User: The face of this target sets a chemical problem: greasy and aromatic side chains lie close to acidic and basic ones, and strand edges offer backbone hydrogen bonds. A binder must cover the greasy parts without stranding the charges. The target is a GNAT family N-acetyltransferase from Actinomycetes, possibly only one domain of it, and the starting binder is a 66-residue minibinder. How should I read the effect of each change?
Target sequence: MRELRPQLASEQEFVQQVDRRQRPAGYRLIASMGEESAPALAVAGFRVGENLAWGHHLYIDDLSTVASARQQGHARALLNWLHDEADRLGCRQVHLDSGVGTNRTSAHRLYLNSGYHISSHHFSRGL
Starting binder: SNYPFVTVVKNEKGEKIKIYQLFSEAYQKRLRKLALKKYLAEGGKGSFDEFLARERFRVISELLFQ

Predicted starting complex, target first:
Amino acid sequence: MRELRPQLASEQEFVQQVDRRQRPAGYRLIASMGEESAPALAVAGFRVGENLAWGHHLYIDDLSTVASARQQGHARALLNWLHDEADRLGCRQVHLDSGVGTNRTSAHRLYLNSGYHISSHHFSRGL
Amino acid sequence: SNYPFVTVVKNEKGEKIKIYQLFSEAYQKRLRKLALKKYLAEGGKGSFDEFLARERFRVISELLFQ
């Protein structure tokens, strides 16, 4: 699982979201694992939310696969699970943000092949 | 079992993929109960919300770290 550490580069940001003294009841985590005690091969973190733009929705905060397990269907299996869960919860939309750049091409291909489309630009500003 | 909710599916080659719910709502409810017991046993100093946040971080890190 040491290969998941780059995906955890925002670990402190992740903790700050959990530590905001708002109810953290929306965040959930799933993983593909060979056995319950084995290291995770892929993980997905997500929330169910509500806003005016998206209505009732599922947002995928993280989705990553260890390098040695890539292209074996783990991320797709997690996405399919998330789509089924979103349906079960009555979500109208599933959303995610992915960085740009050539190192994200495989992830972007997965999302487009899984029925996602580009719907907006992500803008950020430091404070 | 620590993670009783398991979904088994197959990839395109027919190989099994097991999906575990590691940080489910049910798990978080149990974590809150255990964190409260620990908080009180340690003297109940400071904000419980802050204590719980640290416990959640520890658990999430353990779940992701190998």

Model: Compare each change with the current lead, and ask what the old side chain was doing before asking what the new one does. Both the structures and the verdicts here are computer predictions, judged at the interface; nothing has been measured.

User: Start with S1H/Q21W. Where do those two binder residues sit?

Model: Ser1 is in a terminal loop with no steady target contact. Gln21, on the binder's second strand, hydrogen-bonds to the target's Arg28 and lies against its Ile30 and Trp81. With both changes, predicted affinity is higher, so the pair is carried forward. His1 still touches nothing steadily, while Trp21 now rests on the target's Trp81 alone. Aromatic contact may outweigh the lost hydrogen bond, though the two changes were not separated.

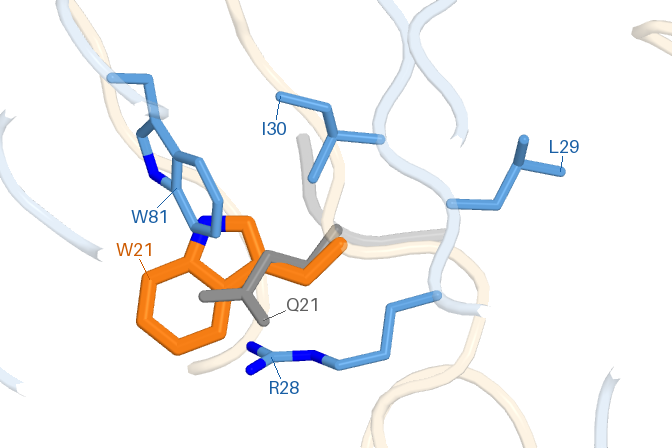
Q21W, with the old side chain gray, the new one orange, and the target's Arg28, Leu29, Ile30 and Trp81 blue. Throughout, dashed lines are the polar contacts of just the one model drawn; the discussion ignores those that don't recur across predictions.

User: Next, L34D/F57L, one change in each binder helix. What is at stake?

Model: Leu34 makes only slight contact with the target's Glu36 and Ser37. Phe57 lies against the target's Phe14, Val15, Val18 and Asp19. The double change underperforms the current lead in silico by a wide margin, and it is dropped. The binder settles in a shifted pose, where Asp34 has no steady contact and Leu57 meets only Val15 and Gln16. A smaller side chain at 57 probably covers less greasy surface, but Asp34 also puts a negative charge near Glu36, so the blame can't be divided.

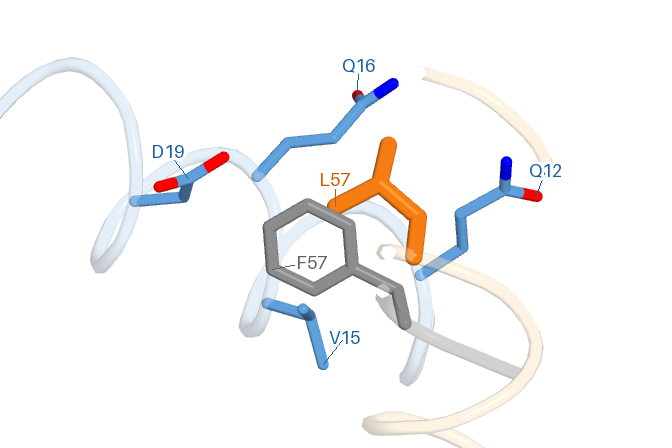
F57L, with the old binder laid onto the new pose, near the target's Gln12, Val15, Gln16 and Asp19.

User: What about V9R, on the first strand?

Model: Val9 only grazes the target's Ala77. Replacing it is predicted to strengthen binding, and Arg9 joins the current lead. The new side chain lies against the target's Trp81 and forms a salt bridge with Asp84. Since this change was made alone, the gain belongs to it, and the likely reason is opposite charge: arginine answers an acidic residue that valine left unpaired.

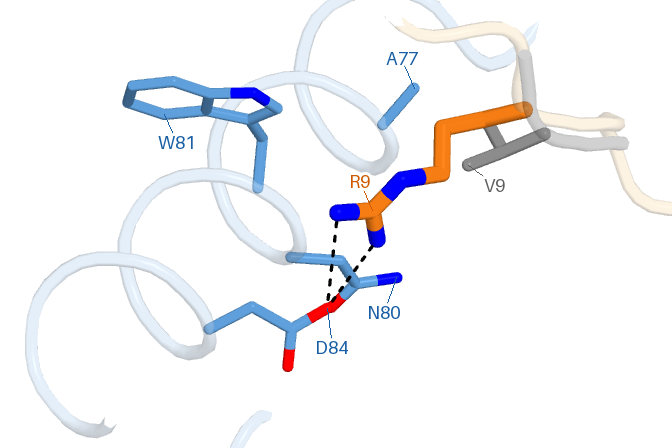
V9R beside the target's Ala77, Asn80, Trp81 and Asp84.

User: Now E25K/L63T. What do Glu25 and Leu63 do beforehand?

Model: Glu25, in the first helix, has a faint contact with the target's Arg23. Leu63, in the second, covers a run of target residues: Ala40, Ala42, Val43, Ser64, Thr65 and Val66. Predicted binding is essentially unchanged, so the current lead stays as it was. Thr63 keeps Ala40, Ala42 and Val43, and its backbone hydrogen-bonds to Ser64. Lys25 remains only faintly in touch with Arg23, which is also positive. Position 63 may tolerate a smaller side chain, though a paired change could hide opposing effects.

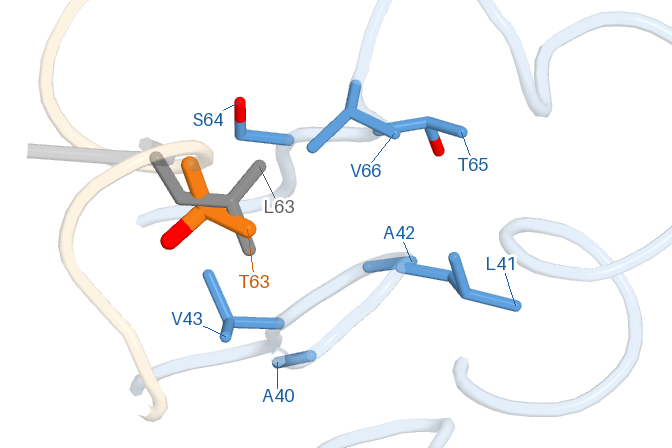
L63T among the target's Ala40, Leu41, Ala42, Val43, Ser64, Thr65 and Val66.

User: Consider F23Y/R56D.

Model: Phe23, in the loop after the second strand, touches the target's Val18, Arg23, Tyr27, Arg28 and Leu29, and its backbone bonds to Arg23 and Leu29. Arg56, in the second helix, contacts Val15 and pairs with Asp19, despite having the target's Arg23 nearby. Predicted affinity falls steeply, and neither change is kept. The pose shifts, Tyr23 holds only Arg23, and Asp56 touches nothing steadily. Asp56 carries the same charge as the target's Asp19, a plausible cause of trouble, but Tyr23 changed too.

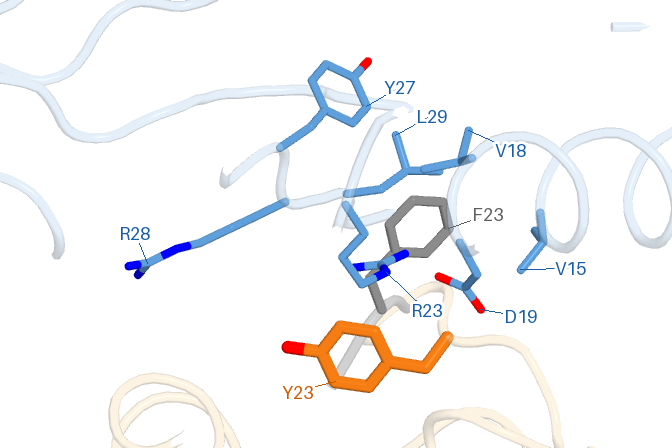
F23Y near the target's Val15, Val18, Asp19, Arg23, Tyr27, Arg28 and Leu29.

User: R56L alone would be a cleaner test. What does it give?

Model: The starting point is the same: Arg56 contacts the target's Val15 and pairs with Asp19. Taken by itself, the change is predicted to weaken binding greatly, and Arg56 stays. Leu56 has no steady contact with the target. Leucine carries no charge to answer Asp19, which is the simplest explanation. The binder's Phe23 also loses its backbone hydrogen bonds.

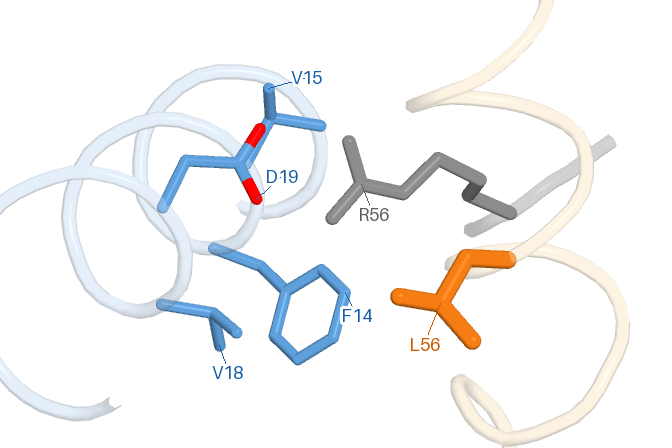
R56L near the target's Phe14, Val15, Val18 and Asp19.

User: And F57L by itself?

Model: In the current lead, Phe57 lies against the target's Glu11 and Phe14. With leucine there, predicted binding is weaker, though the drop is not among the large ones, and the current lead keeps Phe57. Leu57 retains Glu11 but loses Phe14. That suggests the aromatic ring's larger greasy surface is useful here, and this time no second change clouds the reading.

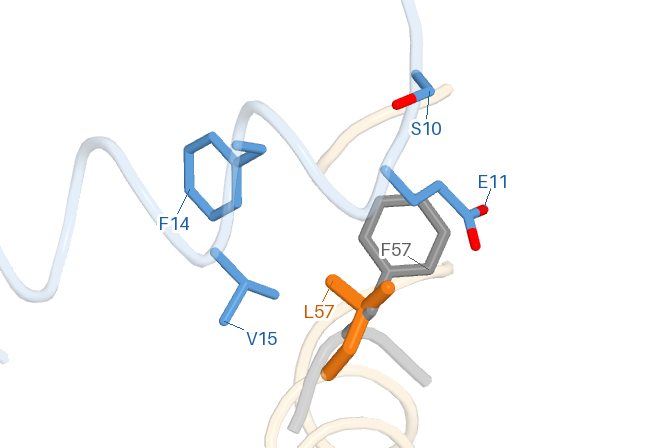
F57L near the target's Ser10, Glu11, Phe14 and Val15.

User: Suppose F57L comes with R9V, which restores the original residue at position 9.

Model: Then two contacts are at risk: Arg9 with the target's Trp81 and Asp84, and Phe57 with Glu11 and Phe14. The pair does far worse than the current lead in silico and is set aside. Val9 again only grazes Ala77, while Leu57 meets the target's Val15, Gln16 and Asp19. Losing the charge pair with Asp84 probably adds to the cost of losing the ring, in keeping with what each position showed when changed alone.

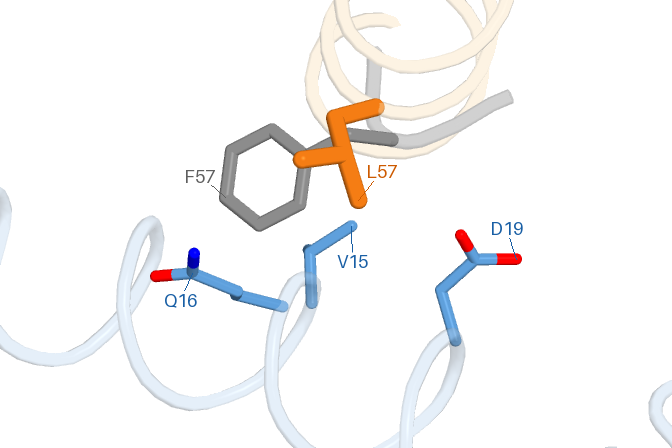
F57L, with the old binder laid onto the new pose, near the target's Val15, Gln16 and Asp19.

User: Position 63 again, with a much larger residue: L63W.

Model: Leu63 still spans the target's Ala40, Ala42, Val43, Ser64, Thr65 and Val66. As tryptophan, it gives lower predicted affinity, and the change is not adopted. Trp63 reaches Val43, Asp62 and Val66 and hydrogen-bonds to Ser64, yet it gives up both alanines. Its bulk may suit this spot poorly. Elsewhere, the binder's Trp21 also leaves the target's Trp81.

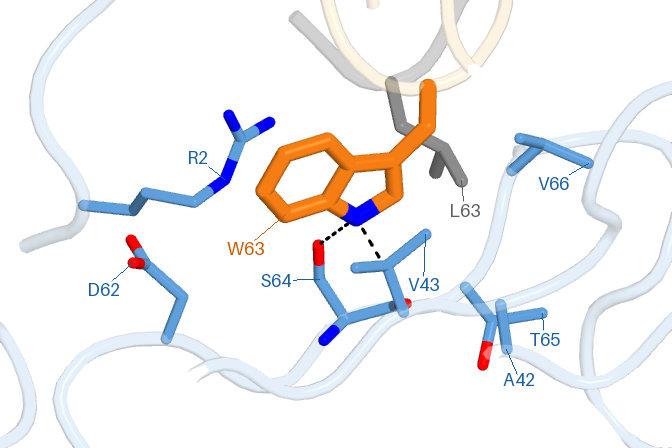
L63W near the target's Arg2, Ala42, Val43, Asp62, Ser64, Thr65 and Val66.

User: How does Y3H/F23L fare?

Model: Tyr3, in a loop, has a marginal contact with the target's Glu36. Phe23 has the broad set described earlier, from Val18 to Leu29. Predicted binding is much weaker, so both original residues remain. His3 is as marginal as Tyr3 was, and Leu23 touches the same target residues as Phe23, losing only a backbone bond to Leu29. The contact list hardly accounts for so large a drop. Loss of the aromatic ring at 23 is one possible reason, but the changes were made together.

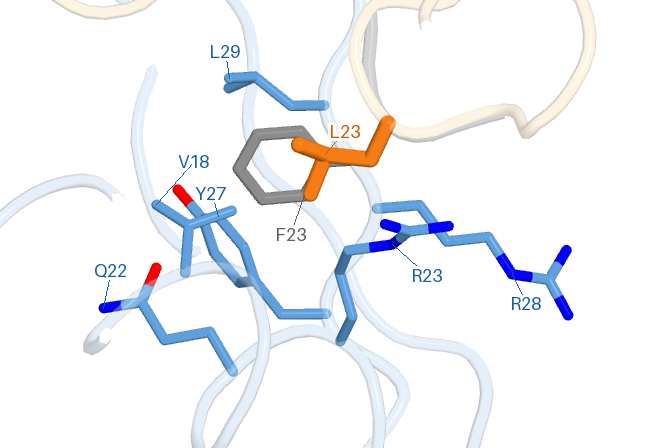
F23L near the target's Val18, Gln22, Arg23, Tyr27, Arg28 and Leu29.

User: K18Y/Q66T changes a strand residue and the binder's last residue. What are they holding?

Model: Lys18 pairs with the target's Met33 through backbone atoms only. Gln66 uses its side chain to hydrogen-bond to Ser64 and to the backbone of Thr65. The double change underperforms in silico, and the current lead is unchanged. Tyr18 keeps the backbone pairing, whereas Thr66 has just a light touch on Ser64. Threonine's shorter side chain may not replace glutamine's hydrogen bonds, though Tyr18 can't be cleared of a share.

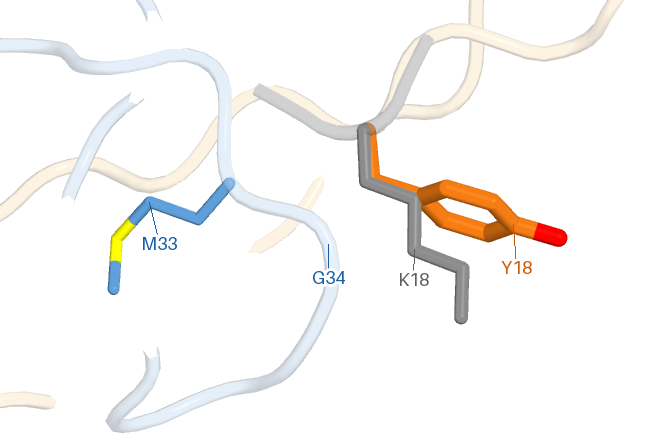
K18Y beside the target's Met33 and Gly34.

User: Next is R54L/R56I, which removes two positive charges from the second helix.

Model: Arg54 lies against the target's Glu11, with the target's Arg5 close enough to repel it. Arg56 has its salt bridge with Asp19. Predicted affinity drops sharply, and both arginines are retained. Leu54 still touches Glu11, but Ile56 finds no steady partner. As with leucine at 56, an uncharged side chain leaves Asp19 unanswered; what Leu54 contributes is not resolved.

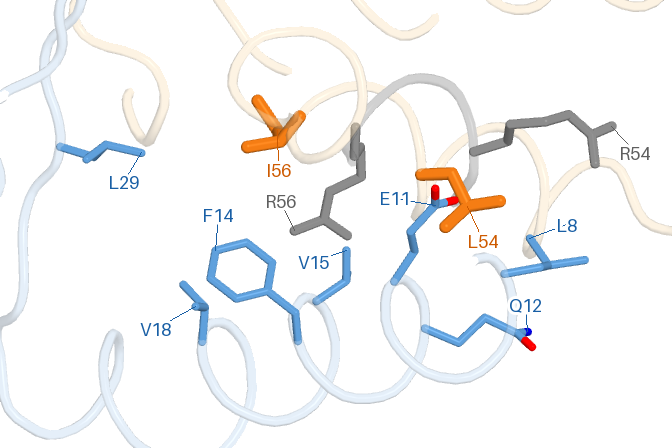
R54L and R56I near the target's Leu8, Glu11, Gln12, Phe14, Val15, Val18 and Leu29.

User: What does E12P do in the loop between the strands?

Model: Glu12 has only a weak contact with the target's Arg76. Proline there is predicted to weaken binding, so Glu12 stays. Pro12 makes no steady contact. Losing a negative charge near Arg76 may matter, but so slight a contact leaves the result only partly explained.

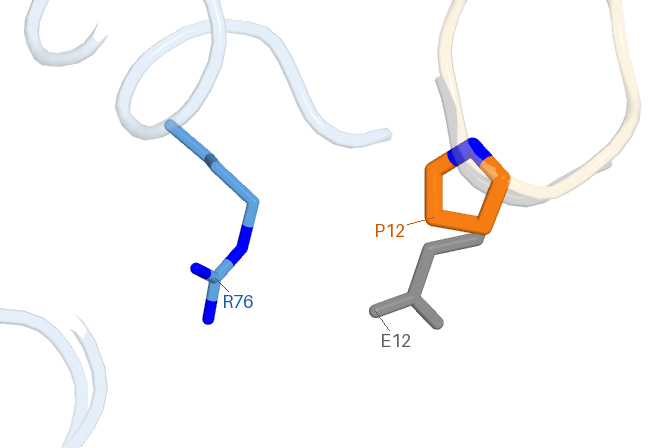
E12P beside the target's Arg76.

User: And V59F, in the second helix?

Model: Val59 lies against the target's Met33, and its backbone hydrogen-bonds with that of Ala40. The larger side chain brings a large fall in predicted affinity, and the change is rejected. Phe59 has only loose contact with Met33, Pro39 and Ala40, and the backbone bond is gone. The extra bulk probably doesn't fit this close approach.

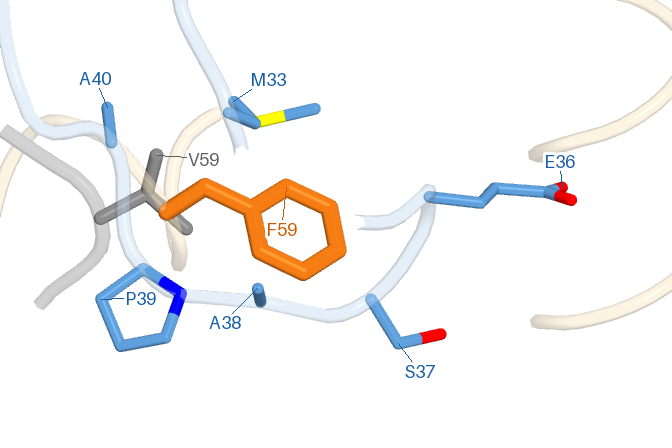
V59F near the target's Met33, Glu36, Ser37, Ala38, Pro39 and Ala40.

User: R54M tests position 54 without touching 56. What happens?

Model: Arg54 begins against Glu11, with Arg5 nearby. Methionine is far worse in silico, and Arg54 is kept. Met54 has only a slight contact with Glu11. Loss of positive charge beside an acidic residue is a reasonable suspect, and it seems to matter more than relief from Arg5. Contacts at Trp21, Leu22 and Phe23 of the binder change too, so the size of the drop isn't fully explained.

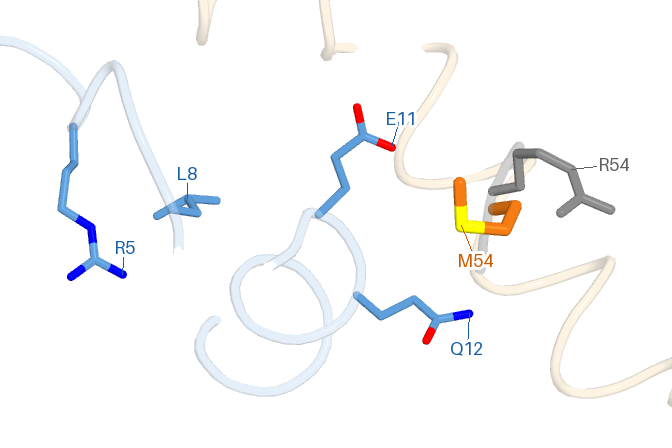
R54M near the target's Arg5, Leu8, Glu11 and Gln12.

User: Now R30Y/L31H in the first helix.

Model: Arg30 forms a salt bridge with the target's Glu36, and Leu31 lightly touches Ser37. Together the changes are predicted to weaken binding severely, leaving the current lead as it was. Tyr30 still lies on Glu36 but has no positive charge to pair with it, a likely part of the loss. His31 touches Ser37 as lightly as before, and its share is unknown. The binder's Tyr20 also loses its hydrogen bond to the backbone of Glu36.

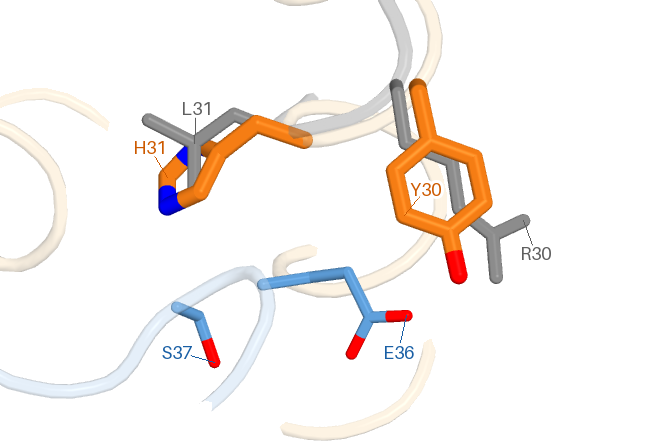
R30Y and L31H near the target's Glu36 and Ser37.

User: Then W21D/L63A. What does it replace?

Model: Trp21 lies against the target's Ile30 and Trp81, and Leu63 covers the stretch from Ala40 to Val66 described before. The pair outperforms the current lead in silico, and both changes are carried forward. Asp21 forms a salt bridge with the target's Arg28 while keeping Ile30. Ala63 retains Ala40, Ala42 and Val43, with a backbone hydrogen bond to Ser64. Opposite charge at 21 is a likely contributor, but the share due to Ala63 is unknown.

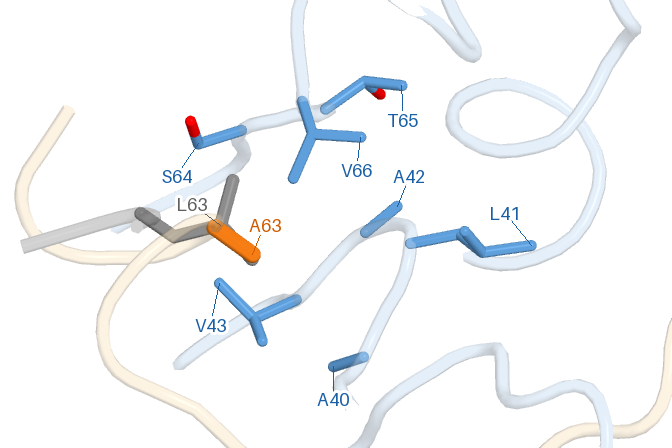
L63A among the target's Ala40, Leu41, Ala42, Val43, Ser64, Thr65 and Val66.

User: Which design stands at the end?

Model: This last lead is the overall best. It differs from the start by S1H, V9R, Q21D and L63A, and its predicted affinity is far higher than the starting design's.
Final binder: HNYPFVTVRKNEKGEKIKIYDLFSEAYQKRLRKLALKKYLAEGGKGSFDEFLARERFRVISEALFQ

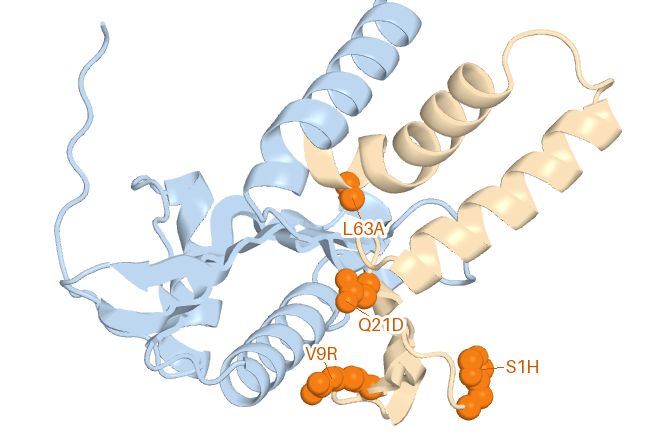
The whole final complex, with the target pale blue, the binder pale orange, and the side chains that differ from the start shown as orange spheres.

User: So what does this target want from a binder?

Model: The predictions favor matching its charges first. Arginine at 9 answers the target's Asp84, and arginine at 56 answers Asp19; both are supported by single changes. Arginine at 54, near Glu11, is also favored over methionine, though its contacts explain less. Arg30 opposite Glu36 looks valuable, but it was tested only alongside position 31. At 21, tryptophan against Trp81 and then aspartate paired with Arg28 each came with a gain, always in company with another change.

The greasy positions call for fit. Phenylalanine is favored over leucine at 57, near Phe14. Phe23 looks worth keeping, although both of its replacements came with a second change. Valine suits 59 better than phenylalanine does. At 63, tryptophan is unfavorable, while threonine and alanine appear acceptable in combination. Gln66, with its hydrogen bonds to Ser64 and Thr65, is best left alone until it is tested separately.

What to avoid, on these predictions, is removing a charge that has a partner, placing acid beside Asp19, or forcing bulk in at 59 or 63. Proline at 12 is also disfavored, for reasons the contacts only hint at.